Nanobody variants against the Sm-like protein LSm3

A binder for this site on the U6 snRNA-associated Sm-like protein LSm3, from Dikarya, faced a mixed chemical surface. Its strands carried greasy valine, methionine and phenylalanine side chains alongside polar ones, and the adjoining loops added both positive and negative charge. The problem was to cover nonpolar surface without leaving polar groups stripped of water and short of partners.

Target sequence: MADAVEDAGSVSEPMDLVRLLLDEVVCVKLRGDRELKGRLHAYDSHCNLVLGEVEETIYVVDDEDTEEDDLKTISRKSEMLFVRGDSVVLISPFTRS

Starting nanobody sequence: QVQLVESGGGLVQAGGSLRLSCAASGFTFPILSMNWFRRAPGKEREFVAAIFEGTGSTFYTDSVQGRFTISRDHAKNTVSLQMNSLRPEDTAVYYCAAIAERDGEYNLYWGQGTRVTVSA

All structures and binding outcomes here were predicted by computation, and none came from an assay. Residues were numbered sequentially along each chain, not by an antibody scheme. In the starting model, the nanobody's CDR1 loop touched target Phe82, CDR2 lay across the stretch around target Asp44, and CDR3 met target Met80, Phe82 and Arg84. Framework residues reached target His41, Glu79 and Met80.

Round 1 changed binder Phe59 to Ile in CDR2, and predicted affinity rose sharply over the start. Isoleucine lay against target Leu22, Ala42 and Tyr43, as the ring had, while binder Ile99 gained a contact with target Val50. The smaller, branched side chain may have let the nanobody settle closer while covering the same nonpolar patch. This became the best design so far.

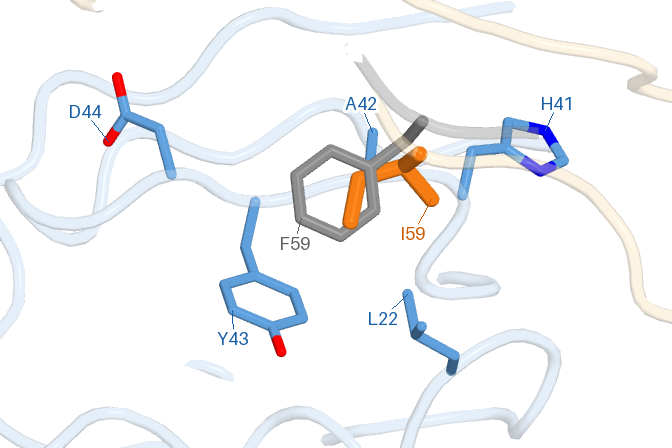
Binder Phe59 to Ile, with the old side chain in gray, the new one in orange and target residues, including Leu22, Ala42 and Tyr43, in blue. Each close-up shows one of several predicted models, with close polar atoms joined by dashes; the description keeps to bonds found in a majority of the models.

In round 2, binder Phe52 to His in CDR2 made the design far less likely to bind, by the model. Phenylalanine had nestled among target Ala42, Tyr43, Asp44, Asn48, Leu49, Val50 and Phe82, whereas the variant could not be placed reliably. Histidine was probably too small and polar to replace the benzene ring there, and Phe52 stayed.

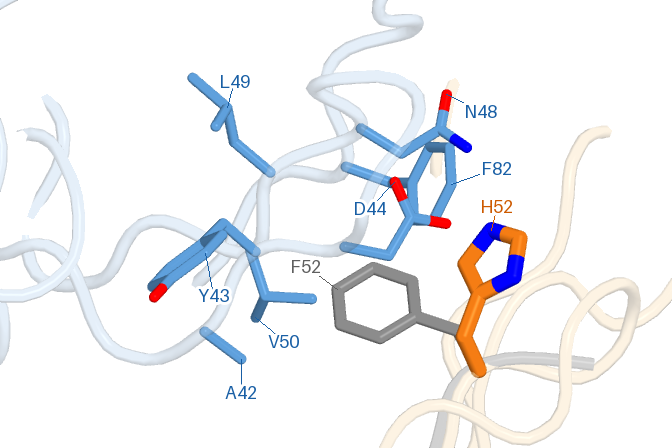
Binder Phe52 to His, laid onto the earlier design's pose, near target Tyr43, Val50 and Phe82.

Round 3 tried binder Ile99 to Leu in CDR3, and predicted affinity fell steeply. Isoleucine had touched target Val50, Met80 and Phe82, but with leucine the model found no dependable binding arrangement. Because these side chains share their size and greasiness, the different branching was the likely cause. The mutation was dropped.

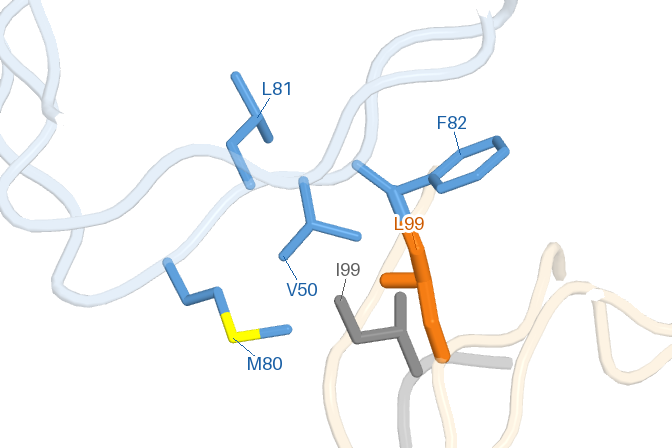
Binder Ile99 to Leu beside target Val50, Met80 and Phe82.

Round 4 combined binder Phe52 to Val and Ser57 to Thr, both in CDR2, and the variant was predicted to bind much more weakly. The ring had bridged target residues including Tyr43 and Phe82, and the serine had rested on target Asp44. No trustworthy complex emerged, and this round alone could not divide the blame. Neither mutation was kept.

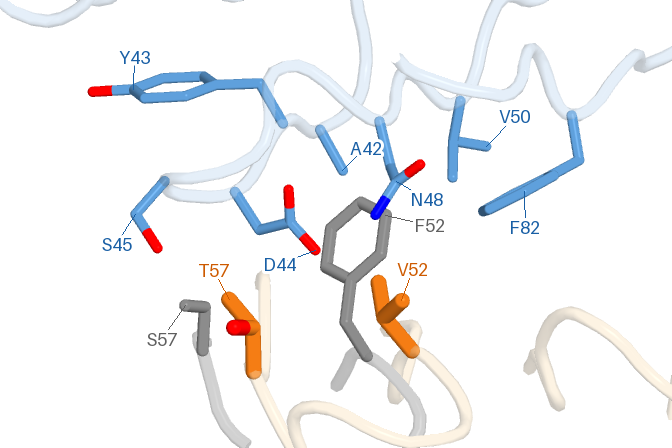
Binder Phe52 to Val and Ser57 to Thr near target Tyr43, Asp44 and Phe82.

Round 5 made binder Phe52 to Val alone, and predicted affinity again fell far below that of the best design so far. The ring's broad contacts gave way to an uncertain placement, so valine was enough to cause a large loss without the threonine. Taken with histidine, this suggested that the position needed both bulk and nonpolar character, and phenylalanine was retained.

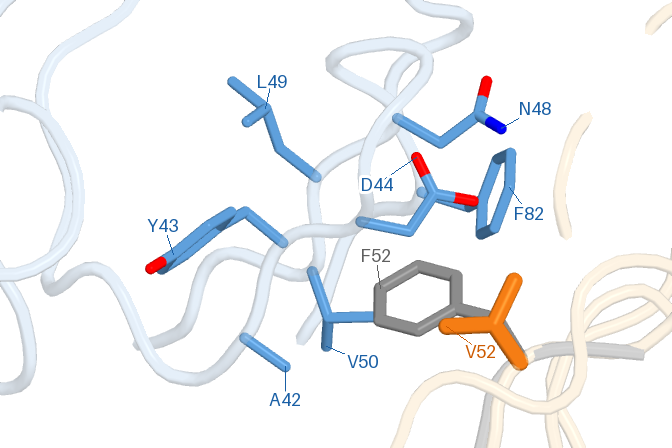
Binder Phe52 to Val, laid onto the earlier design's pose, near target Ala42, Val50 and Phe82.

With binder Leu32 to Pro in CDR1, round 6 gave a design predicted to bind far more weakly. Proline still touched target Phe82, as leucine had, but binder Ile99 lost its contact with target Val50. Proline restricts the backbone and may have shifted the loop and its neighbors. It was not carried forward.

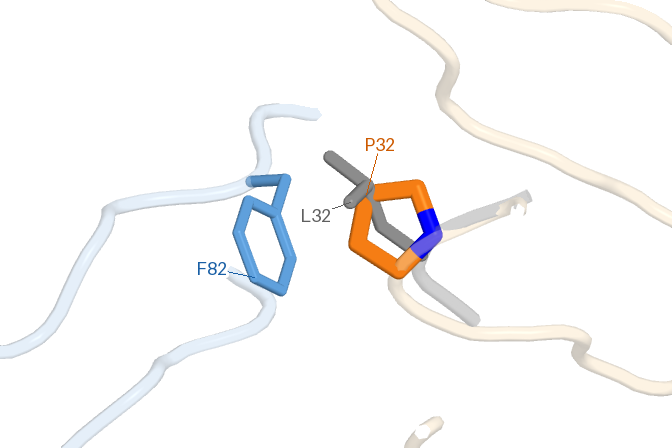
Binder Leu32 to Pro beside target Phe82.

Round 7 paired binder Ile59 to Trp in CDR2 with Tyr106 to Met in CDR3, and the model rated binding much less likely. Isoleucine had covered target Leu22, Ala42 and Tyr43, and tyrosine had lain against target Phe82 and Arg84. The variant's position on the target was unresolved. Crowding by tryptophan or loss of the tyrosine ring could have been responsible, and both mutations were discarded.

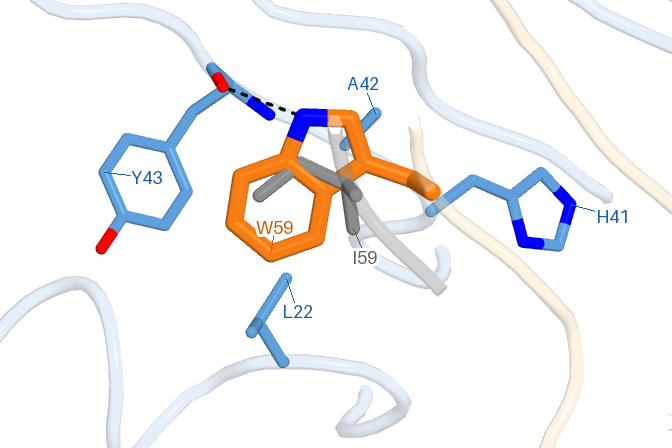
Binder Ile59 to Trp near target Leu22, Ala42 and Tyr43.

Round 8 changed binder Leu32 to Met, and the design was predicted to bind more tightly. Methionine kept leucine's contact with target Phe82, while neighboring binder Ser33 eased away from that ring. A flexible, sulfur-containing chain can fit well against an aromatic face, though no added contact accounted for the gain. Met32 joined Ile59 in the best design so far.

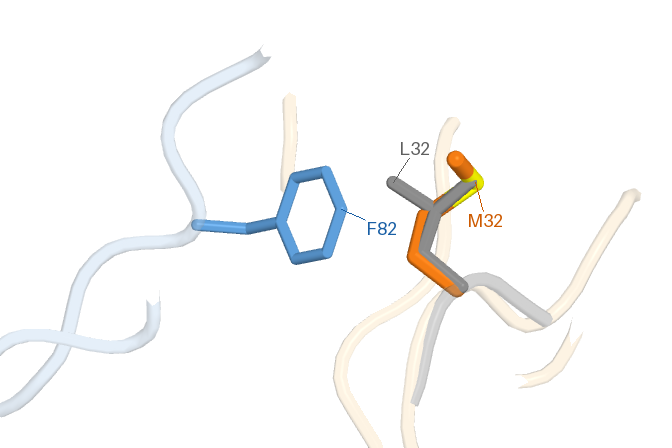
Binder Leu32 to Met beside target Phe82.

In round 9, binder Tyr106 to His left predicted affinity essentially unchanged. Histidine preserved the contacts with target Phe82 and Arg84 and added a hydrogen bond to the Phe82 backbone, and binder Ser33 returned to that residue. Another flat ring apparently served about as well, but the extra bond brought no clear advantage. Tyrosine stayed.

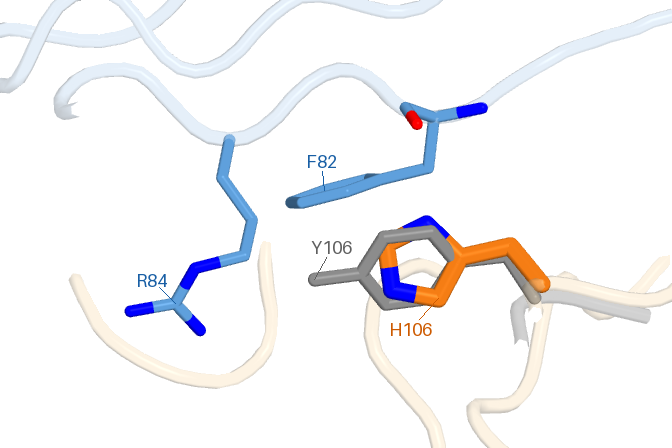
Binder Tyr106 to His beside target Phe82 and Arg84.

Round 10 tried binder Tyr106 to Val, which lowered predicted affinity greatly. Valine only grazed target Phe82 and no longer reached target Arg84. A short, branched side chain seemed unable to span the surface that either ring had covered, and it was set aside.

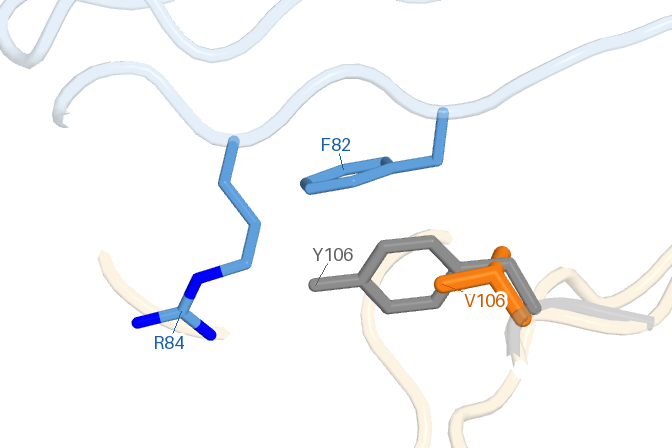
Binder Tyr106 to Val beside target Phe82 and Arg84.

Binder Ser57 to His and Tyr106 to Lys came together in round 11, and the result was predicted to bind much more weakly. Histidine kept serine's contact with target Asp44, reached target Tyr43 and hydrogen bonded to its backbone. A close approach of like charges, binder Glu44 and target Glu53, also disappeared. Lysine, however, held target Phe82 but lost Arg84, whose positive charge may have repelled it. That could have outweighed the apparent gains, although neither mutation was tested alone. Both were dropped.

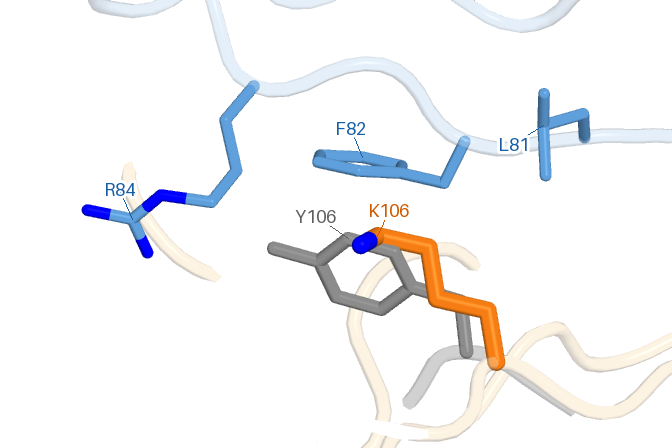
Binder Tyr106 to Lys near target Leu81, Phe82 and Arg84.

Round 12 combined binder Ser33 to Met in CDR1 with Ser57 to His, making the design far less likely to bind, by the model. Ser33 had sat just within reach of target Val50 and Phe82, and Ser57 against target Asp44. The larger replacements may have lacked room, but without a reliable complex the cause remained open. Both serines stayed.

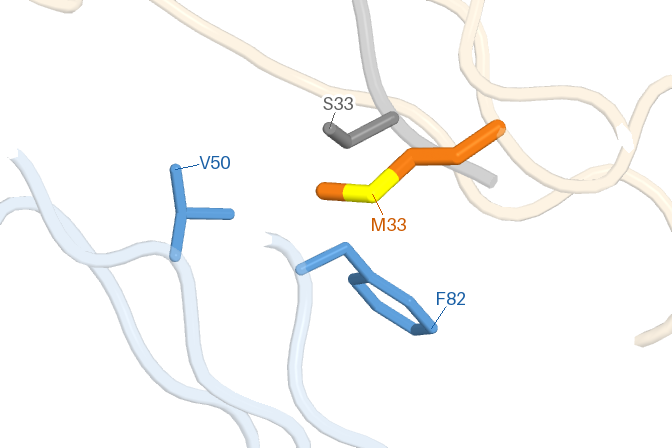
Binder Ser33 to Met near target Val50 and Phe82.

In round 13, binder Ile99 to Val sent predicted affinity down sharply. The contacts with target Val50, Met80 and Phe82 gave way to a poorly defined complex. As with leucine, a conservative change had a large effect, suggesting sensitivity to exact shape in these surroundings. The best design so far was unchanged.

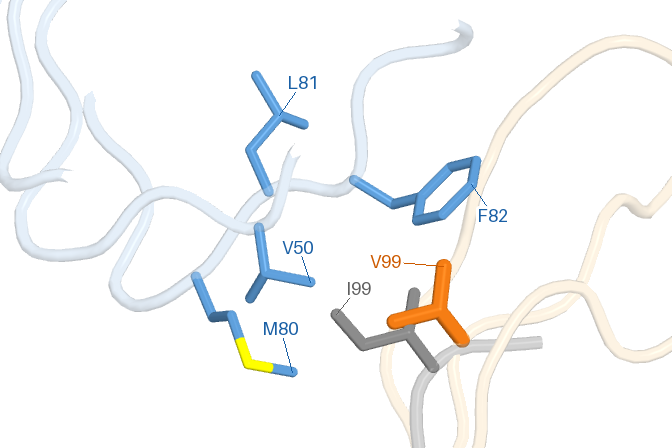
Binder Ile99 to Val beside target Val50, Met80 and Phe82.

Round 14 changed binder Thr55 to Glu in CDR2, and predicted affinity fell. Threonine had hydrogen bonded to target Asp44 and rested against both it and His46. Glutamate instead bonded to target Ser45 and brought a negative charge close to Asp44. Trading a hydrogen bond donor for a repelling charge probably cost more than the new bond returned, and threonine was retained.

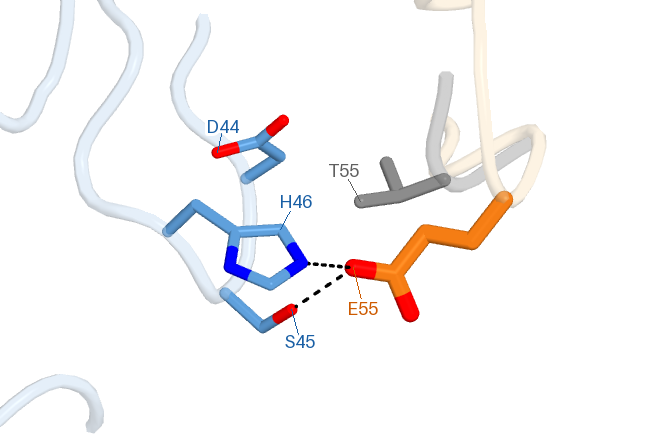
Binder Thr55 to Glu near target Asp44, Ser45 and His46.

Round 15 introduced binder Ala50 to Phe in CDR2 and Ile99 to Trp, and the model judged binding far less likely. Alanine had only brushed target Ala42, while isoleucine had met target Val50, Met80 and Phe82. The large rings may have overfilled the interface, but no credible placement was available to show it. Neither was kept.

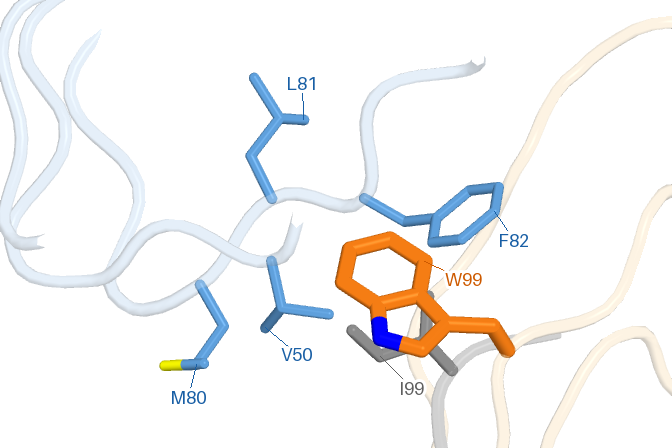
Binder Ile99 to Trp beside target Val50, Met80 and Phe82.

In round 16, binder Thr55 to Gly and Asn107 to Ser gave a design predicted to bind more weakly. Glycine lost the hydrogen bond to target Asp44 and the contacts with Asp44 and His46. Position 107, in CDR3, had no lasting target contact before or after, so removing threonine was the likelier cause, though it was not isolated. The pair was dropped.

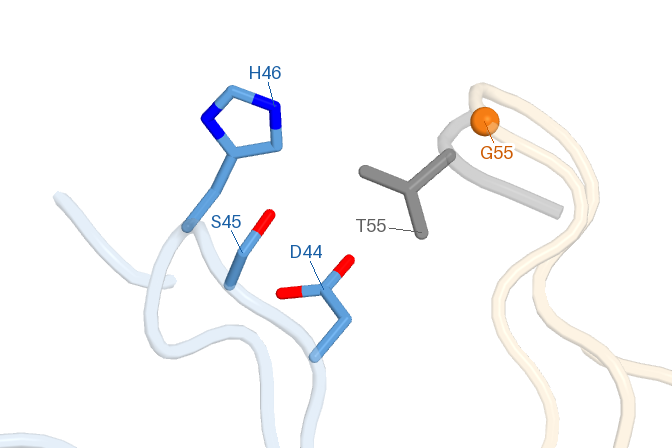
Binder Thr55 to Gly near target Asp44, Ser45 and His46.

Round 17 made binder Phe52 to Trp and Tyr106 to Trp, and predicted affinity fell a long way. The original rings had both met target Phe82, with Phe52 also reaching Tyr43 and Val50, and Tyr106 reaching Arg84. The model could not seat the variant with any certainty. Aromatic character alone was apparently insufficient, perhaps because one or both tryptophans were too large, and the original rings stayed.

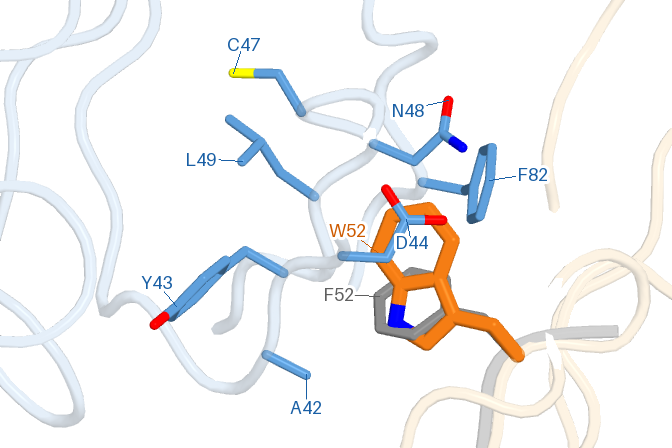
Binder Phe52 to Trp, laid onto the earlier design's pose, near target Tyr43, Asn48 and Phe82.

Round 18 combined binder Ile99 to Ala and Leu108 to Ala in CDR3, and predicted affinity rose. Ala99 kept target Phe82 but gave up Val50 and Met80, and Ala108 kept target Met80 but gave up Glu79. Elsewhere, binder Ser33 regained target Phe82 and binder Ala97 reached target Met80. Binder Glu44 was no longer close to target Glu53, while binder Trp110 lost its hydrogen bond to target Glu79. Shrinking both side chains may have let the surfaces repack in a way that single changes at position 99 had not, but neither alanine could be credited separately. Both were kept.

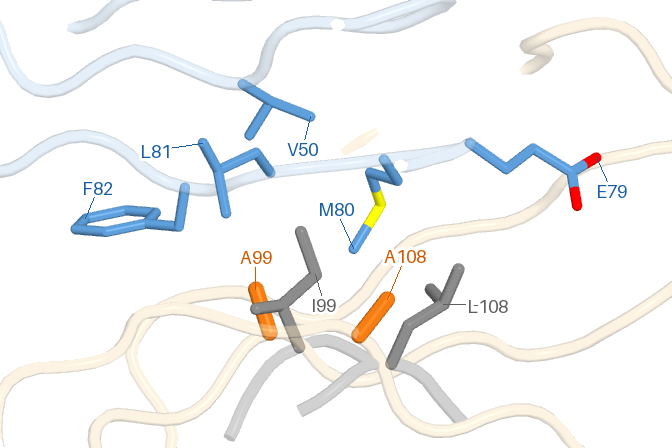
Binder Ile99 to Ala and Leu108 to Ala near target Val50, Glu79, Met80 and Phe82.

The best design overall came from round 18 and carried Leu32 to Met, Phe59 to Ile, Ile99 to Ala and Leu108 to Ala. It was predicted to bind far more tightly than the start, with a confidently modelled interface.

Final nanobody sequence: QVQLVESGGGLVQAGGSLRLSCAASGFTFPIMSMNWFRRAPGKEREFVAAIFEGTGSTIYTDSVQGRFTISRDHAKNTVSLQMNSLRPEDTAVYYCAAAAERDGEYNAYWGQGTRVTVSA

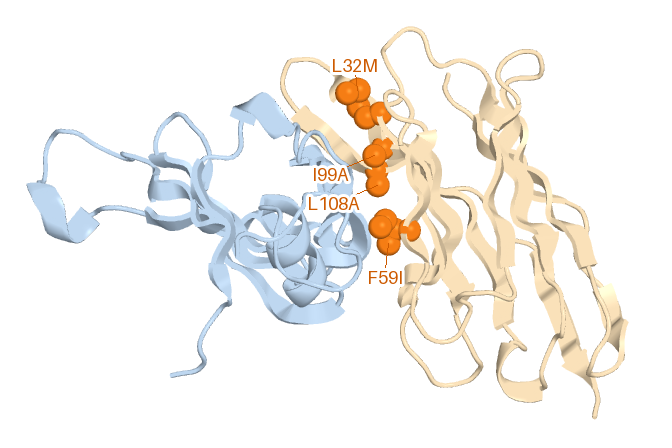
The whole final complex, with the target in pale blue, the binder in pale orange and side chains that differ from the start as orange spheres.

Overall, the predictions favored closely fitted nonpolar cover for target Val50, Met80 and Phe82. Binder Phe52 made the broadest contact, and no variant that replaced it held up. Around target Phe82, the model preferred methionine at binder position 32 and a flat ring, tyrosine or histidine, at position 106, where it also reached target Arg84. Isoleucine suited binder position 59, over target Ala42 and Tyr43, and positions 99 and 108 did best as a pair of alanines.

At the polar edge, the predictions favored binder Thr55 as a hydrogen bond partner for target Asp44. The final model also held salt bridges from binder Arg45 to target Glu79 and from binder Glu105 to target Arg76, though no round tested them. The changes to avoid, by the model, were smaller side chains at binder position 52, proline at 32, negative charge at 55, valine at 106 and a lone swap to leucine or valine at 99. Every variant that added tryptophan or enlarged binder Ser33, Ala50 or Ser57 also fared much worse, but each carried two mutations, so those warnings were less specific.